User: What stands out on this target, a carrier domain-containing protein from Micromonosporaceae?

Model: An aspartate on one of its helices, which the starting antibody Fv meets with a heavy-chain tyrosine and histidine. All structures and binding effects here are computed and would need experimental confirmation.

User: These are the sequences, numbered sequentially along each chain.

Target: MSIEVSHVLQVVLDAWERTLGIEGIHRDDNFFELGGDSITAIRMVPLISDATGADLGPMAVFDYPTPQGMAEGVVSLLESE

Starting design: VH: QVQLQQSGADLVRPGASVKLSCTASGFTFIDNYMHWVKQRPEQGLEWIGRILPADGDTKYAPKFQDKATLTADTSSNTAYLQLSSLTSEDTAVYYCGRLLQQNSWGQGTTLTVSS VL: DIVMTQSQKLMSTSVGDRVSITCKASQIVNIFLAWYQQKPGQSPKPLIYLISIRLTGVPDRFTGSGSGTDFTLTINNVQSDDLADYFCLQFHNEVVTFGAGTKLELK

Backbone model:
């Protein structure tokens, strides 16, 4: 069974909303434009790793600064395993 | 290669405290939640809580809020579970691990609380 | 507190059969649902997460399905190696609760 990006996107959006304290984040919103910083990223990235099983590094938000980009990055990591 | 090496079996008296350890290798310890689970045969698996070593942030299941204390030492890549005011109900196997990562659960530590 | 209910405590089956293990959440858990396997004498391990995603190395005869509060782990073509306890769990809002488990035995 293939990994659906839409399920991972839901995990990512949930983690961003909890970490940033914002509701209604859109898939193309930029983490830093929403007020994210290194402190919030330190908490956000492990939440996603814990909920998806992907081994994301702390710099993932710089590689994938939007929820859609991050979800696609997670799927790519999981499928390369 | 991911490894989680847990401390050996322990026999303790009621009313005492115990500190169980879990040493991690093969992944970046500071950036990964470490979860703890209790298992008694008739009660299955019970989640105790988890900690993020980077900042020491913890969350506990309600029934363990006053029983368990989770800590982490980033210099030794070791997570700790402290259990206080031990009773016979604390006799169990305790596991540490990562929730959804492959091969990321320790071998378990058997704790026996007996007079 | 979210309660996860596995109504079947013990299931007996034969090699080659199809088995469905059910799990019901007391509240909606969205996609934050996983299944764990524990073989005798071994540590528990995750099998399926986000309802239907298999961990690496899990045979495709294991499938997860469901939505809302009702979830199912299906094992097609059961093998003797599948003798284990199976636990559902929810991890919504970073709090984890396990079901009581379903023991699968052959014959």
């Amino acid at each position: 069974m293939s990994i659906e990006v839409s399920h991972v996107l839901q995990v990512v959006l949930d983690a961003w909303e909890r970490t940033l304290g914002i509701e209604g984040i859109h898939r193309d919103d930029n983490f830093f434009e929403l007020g994210g910083d290194s402190i919030t990223a330190i908490r956000m990235v492990p939440l996603i790793s814990d909920a998806t099983g992907a081994d994301l590094g702390p710099m993932a938000v710089f590689d994938y600064p939007t929820p859609q980009g991050m979800a696609e990055g997670v799927v790519s990591l999981l499928e390369s395993e | 290669q991911v490894q989680l090496q847990q401390s050996g079996a322990d026999l303790v008296r009621p009313g005492a405290s115990v500190k169980l350890s879990c040493t991690a290798s093969g992944f970046t310890f500071i950036d990964n939640y470490m979860h703890w689970v209790k298992q008694r045969p008739e009660q299955g698996l019970e989640w105790i809580g988890r900690i993020l070593p980077a900042d020491g942030d913890t969350k506990y299941a309600p029934k363990f809020q006053d029983k368990a204390t989770l800590t982490a030492d980033t210099s030794s890549n070791t997570a700790y579970l402290q259990l206080s005011s031990l009773t016979s109900e604390d006799t169990a196997v305790y596991y540490c691990g990562r929730l959804l990562q492959q091969n990321s659960w320790g071998q378990g530590t058997t704790l026996t609380v007996s007079s | 507190d979210i309660v996860m209910t596995q109504s079947q405590k013990l299931m007996s089956t034969s090699v080659g059969d199809r088995v469905s293990i059910t799990c019901k959440a007391s509240q909606i858990v969205n996609i934050f649902l996983a299944w764990y396997q524990q073989k005798p004498g071994q540590s528990p391990k995750p099998l399926i997460y986000l309802i239907s995603i298999r961990l690496t190395g899990v045979p495709d005869r294991f499938t997860g399905s469901g939505s809302g509060t009702d979830f199912t782990l299906t094992i097609n073509n059961v093998q003797s190696d599948d003798l284990a306890d199976y636990f559902c769990l929810q991890f919504h809002n970073e709090v984890v609760t396990f079901g009581a488990g379903t023991k699968l035995e052959l014959k």

What happens to predicted affinity with heavy Y33R/light I31V/light L50G? Heavy Y33 rests on target P46, L47 and D50, light I31 on target H7 and Q10, and light L50 on target V11.

Model: Predicted affinity falls sharply, and no reliable pose emerges. Losing nonpolar surface on both chains may be responsible, but no single mutation can be blamed.

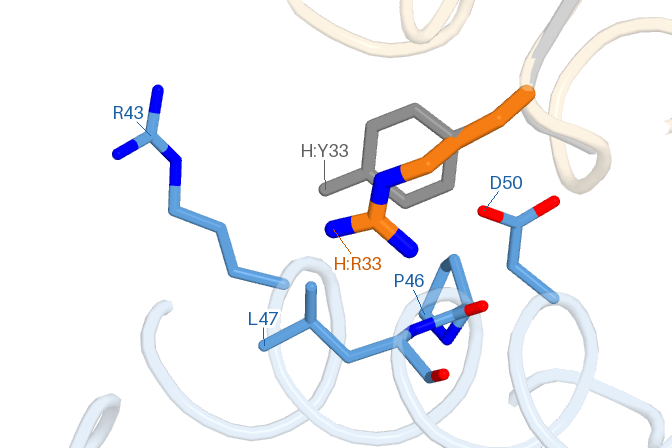
Heavy Y33R overlaid on the earlier pose near target R43, P46, L47 and D50, with the old side chain gray, the new one orange and target residues blue. Each close-up shows one of several predicted models, with close polar atoms joined by dashes; the description keeps to bonds found in a majority of the models.

User: What is your verdict on heavy Q101D? This CDR-H3 glutamine hydrogen-bonds to the backbone of target G53 and A54.

Model: Very unfavourable: predicted binding drops, and the pose is uncertain. Aspartate is shorter, lacks the amide donor and probably brings negative charge too near target D55.

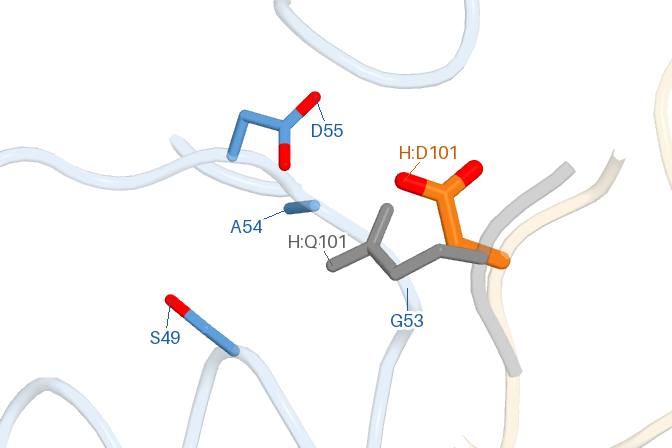
Heavy Q101D overlaid on the earlier pose beside target G53, A54 and D55.

User: Is the heavy N32Y mutant predicted to bind less well than the starting design? The CDR-H1 asparagine only grazes target D55.

Model: No, it is predicted to bind far better, and becomes the best design so far. The tyrosine lies against target S49 and hydrogen-bonds to target D55, while light N93 gains a hydrogen bond to target R18. The larger side chain seems to span a gap that asparagine leaves open.

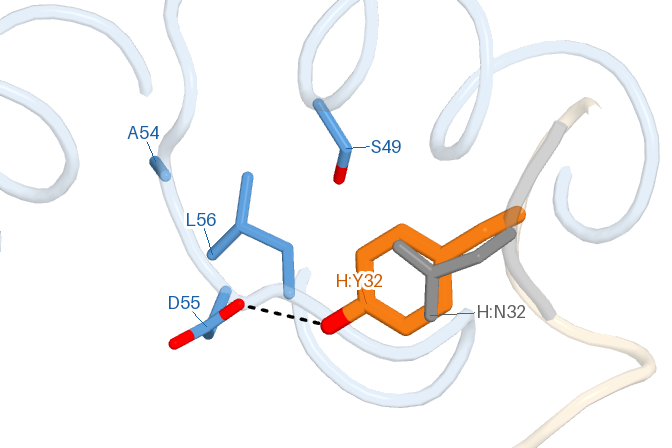
Heavy N32Y with target S49, D55 and L56.

User: How does heavy Y32I/heavy D55E/light S52V stack up against that? Besides the new tyrosine, it replaces heavy D55, which forms a salt bridge with target R43, and light S52, which brushes target M1.

Model: Far behind in predicted binding, with no dependable pose. Losing the tyrosine's hydrogen bond may contribute, though the effects cannot be separated.

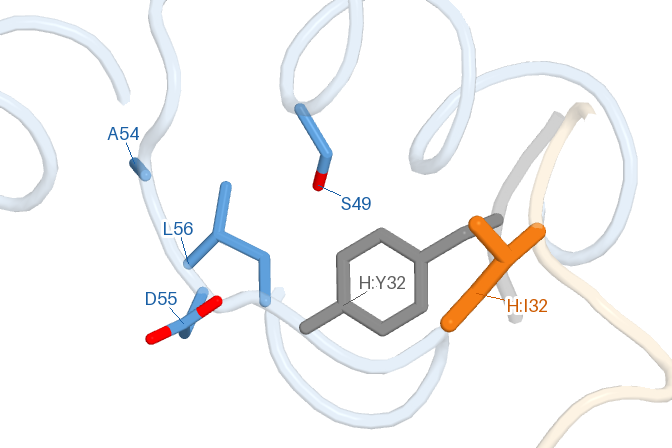
Heavy Y32I overlaid on the earlier pose near target S49, D55 and L56.

User: What does heavy Y32M do to modelled affinity, replacing only the tyrosine that meets target S49 and D55?

Model: Computed affinity falls steeply. Methionine touches the same residues, but the hydrogen bond is gone. Heavy R98 gains a salt bridge to target D55, while heavy Q101 and light N93 lose hydrogen bonds. Nonpolar bulk alone appears insufficient here.

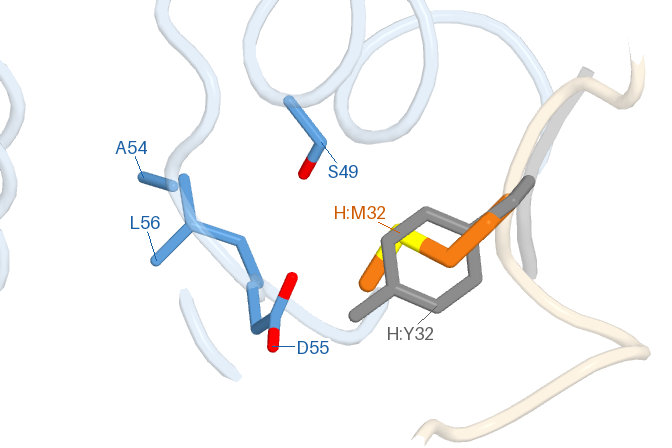
Heavy Y32M with target S49 and D55.

User: How do you judge heavy A54T? This CDR-H2 alanine just reaches target I42.

Model: Unfavourable; modelled binding goes down. Threonine does settle against target I42, so the contacts leave the decline unexplained.

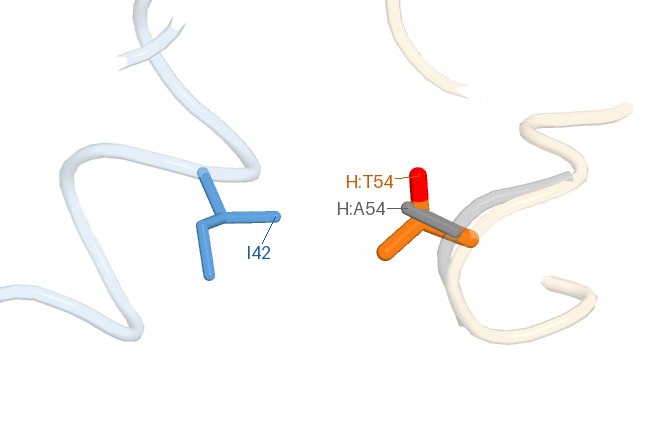
Heavy A54T beside target I42.

User: Would heavy N103R weaken predicted binding? This CDR-H3 asparagine makes no lasting contact with the target.

Model: No, it is predicted to bind better, and joins heavy N32Y in the best design so far. The arginine makes no lasting contact either. Light L50 gains packing and a backbone hydrogen bond with target H7, while heavy Q101 loses hydrogen bonds to the backbone of target S49 and G53. The benefit may be indirect, through loop shape or attraction to an acidic target.

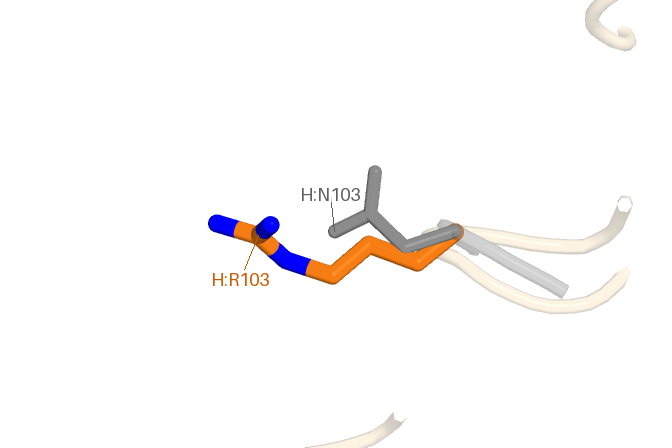
Heavy N103R, with no target residue near enough to draw.

User: Where does heavy Y32L/heavy Y33W/light I31V stand? The tyrosines cover target S49 and D55 and the P46, L47 and D50 patch, while the isoleucine meets target H7 and Q10.

Model: Far behind the best design so far in the predictions, and without a trustworthy pose. Leucine cannot hydrogen-bond through its side chain and tryptophan may crowd the helix, but neither is tested alone.

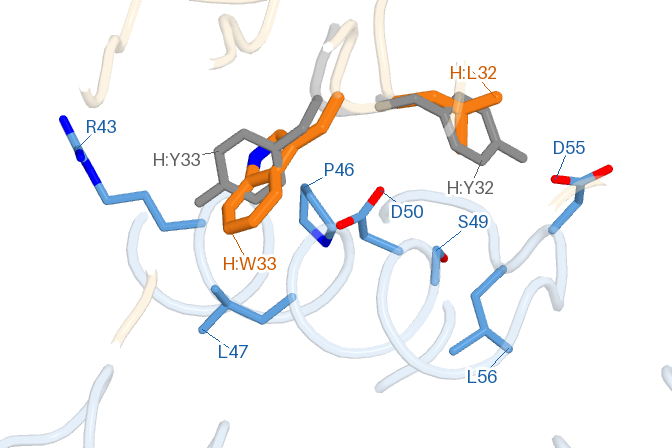
Heavy Y33W and heavy Y32L near target P46, L47, S49, D50 and D55.

User: What happens to computed affinity with light L50F? This CDR-L2 leucine sits against target H7 and V11, with a backbone hydrogen bond to the histidine.

Model: Predicted affinity falls. The phenylalanine contacts target T52 instead, and light I31, F32 and I53 lose their contacts with target Q10, D14 and E4, respectively. Despite some gains elsewhere, the ring probably fits this helix less well than leucine.

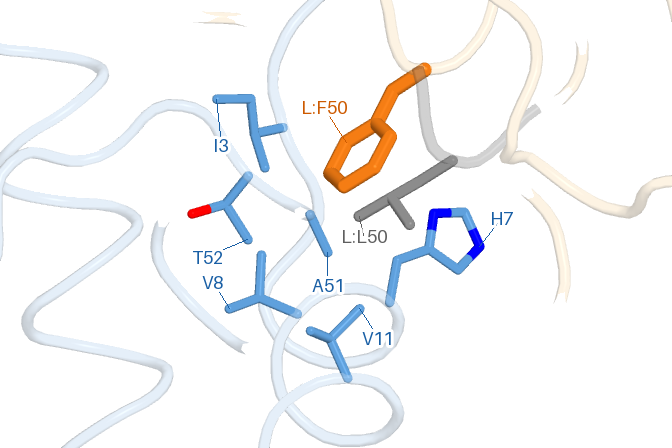
Light L50F among target H7, V11 and T52.

User: What verdict does heavy Q102S/light F32Y/light F91Y get? Heavy Q102 has no persistent contact, light F32 leans on target D14, and light F91 on target A51.

Model: Favourable; predicted binding goes up, and all three enter the best design so far. Light Y32 touches target V11 and hydrogen-bonds to target D14. Light Y91 stays against target A51 and hydrogen-bonds to its backbone, while heavy S102 remains out of contact. The hydroxyls plausibly help by finding polar partners while the rings keep packing, though the credit belongs to the set.

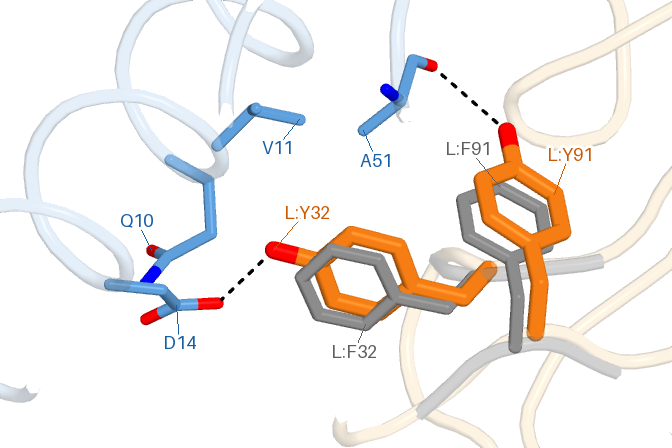
Light F32Y and light F91Y with target V11, D14 and A51.

User: Is a mutant with heavy Y32I alone expected to bind less well? That tyrosine now lies on target S49 and D55 and hydrogen-bonds to the backbone of target L56.

Model: Yes, less well, by prediction. Isoleucine keeps no stable target contact, probably lacking both the reach and a polar group.

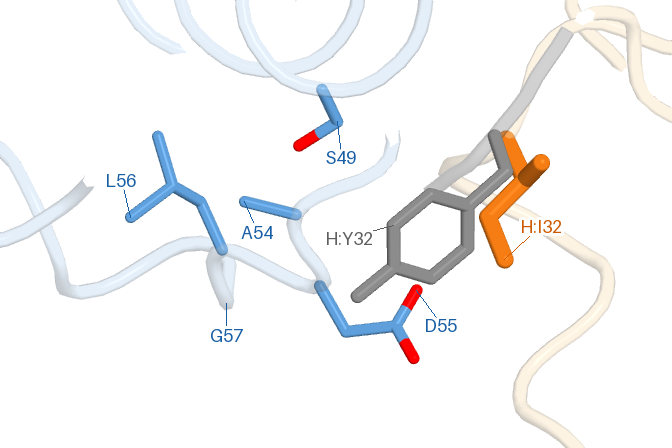
Heavy Y32I near target S49, D55 and L56.

User: How does heavy Y32H compare, replacing the same tyrosine beside target S49, D55 and L56?

Model: Roughly level in computed binding, so tyrosine stays. Histidine touches and hydrogen-bonds to target D55. Heavy R98 and Q101 lose their bonds to that aspartate, while heavy Q101 and light Y49 gain bonds to the target backbone. A ring that can donate a hydrogen bond seems to suit this position.

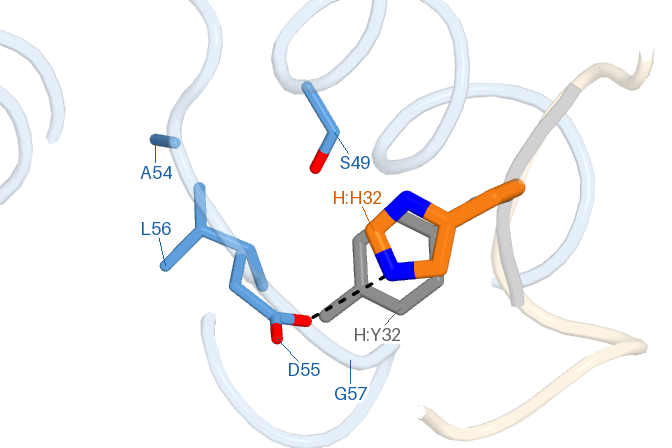
Heavy Y32H near target S49, D55 and L56.

User: What becomes of modelled affinity with light T56Y? This CDR-L2 threonine touches target E81, the C-terminal residue.

Model: Predicted affinity holds steady, and threonine is kept. Tyrosine retains the contact and adds a hydrogen bond to the backbone of target E81, but a bond to a probably mobile chain end may be worth little.

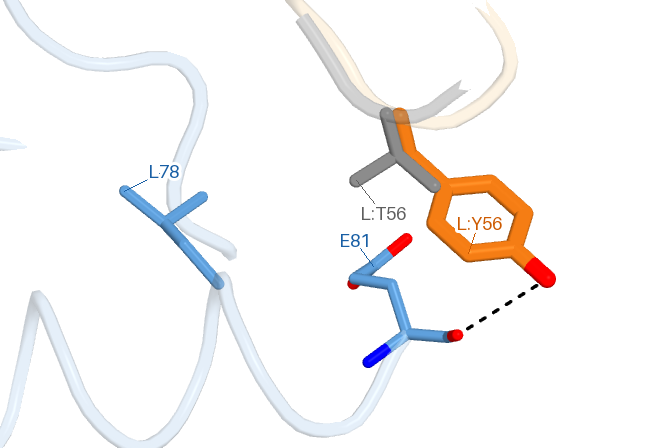
Light T56Y with target L78 and E81.

User: And your verdict on light I53K? The isoleucine, also in CDR-L2, rests against target E4.

Model: Unfavourable; expected binding goes down. Lysine forms a salt bridge with target E4 and light N93 gains a hydrogen bond to target R18, but light L50 loses its packing on target H7. An exposed ion pair may not repay that loss.

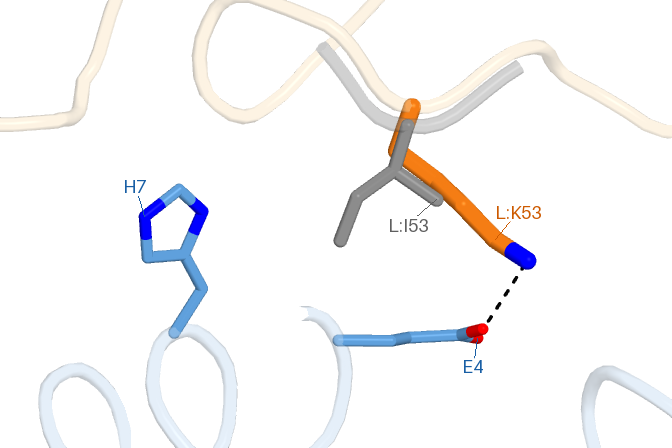
Light I53K with target E4 and H7.

User: Is heavy L52I/heavy A54E/light Y32S predicted to bind less well? Heavy L52 contacts target P46, heavy A54 skims target I42, and light Y32 meets target V11 and hydrogen-bonds to target D14.

Model: Yes, far less well in the predictions. The isoleucine loses target P46, the glutamate hardly reaches target I42, and the serine only brushes target V11, with no bond to target D14. Heavy R98 also loses its salt bridge. Lost contact on both chains is the likely cause, with each mutation's share unknown.

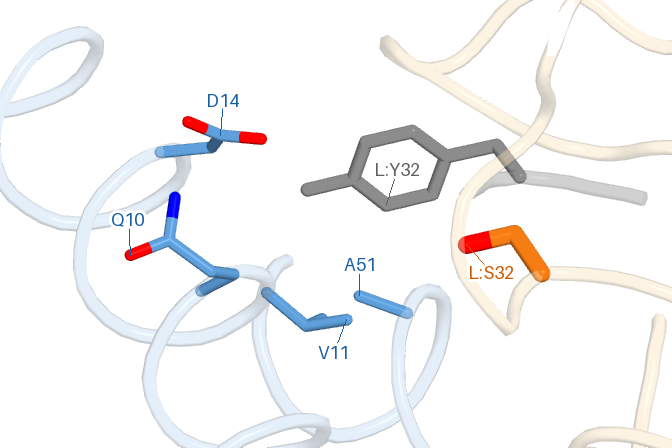
Light Y32S near target V11 and D14.

User: Which design is best overall?

Model: The one carrying heavy N32Y/Q102S/N103R and light F32Y/F91Y. It has a confidently modelled interface and is predicted to bind far better than the start.

Final design: VH: QVQLQQSGADLVRPGASVKLSCTASGFTFIDYYMHWVKQRPEQGLEWIGRILPADGDTKYAPKFQDKATLTADTSSNTAYLQLSSLTSEDTAVYYCGRLLQSRSWGQGTTLTVSS VL: DIVMTQSQKLMSTSVGDRVSITCKASQIVNIYLAWYQQKPGQSPKPLIYLISIRLTGVPDRFTGSGSGTDFTLTINNVQSDDLADYFCLQYHNEVVTFGAGTKLELK

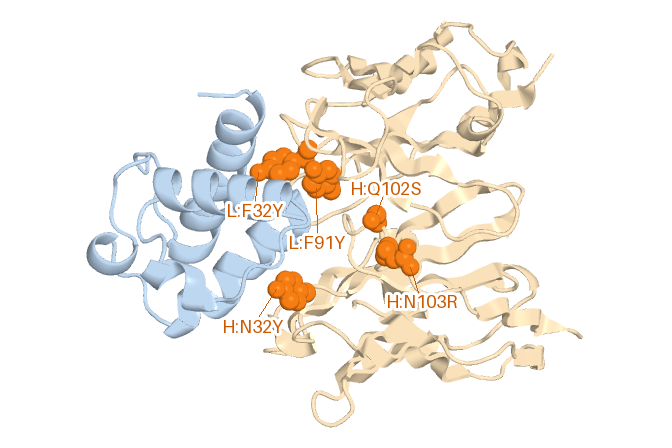
The final complex, with the target pale blue, the binder pale orange and side chains that differ from the start as orange spheres.

User: So what does this target want from a binder?

Model: The predictions favour rings that also hydrogen-bond. The clearest case is heavy position 32, where tyrosine or histidine engages the loop around target D55, alongside heavy R98 and Q101. Tyrosines at light 32 and 91 meet target D14 and the backbone of target A51, and are favoured together with heavy S102. Arginine is preferred at heavy 103, apparently indirectly.

The best model also keeps heavy Y33 and H35 on target D50, heavy L52 on target P46, and light E94 paired with target R18. Aliphatic side chains at light 31, 50 and 53 line the target helix from E4 to V11.

The predictions argue against purely nonpolar side chains at heavy 32, aspartate at heavy 101, threonine at heavy 54, phenylalanine at light 50 and lysine at light 53. They favour new polar contacts that preserve the surrounding packing.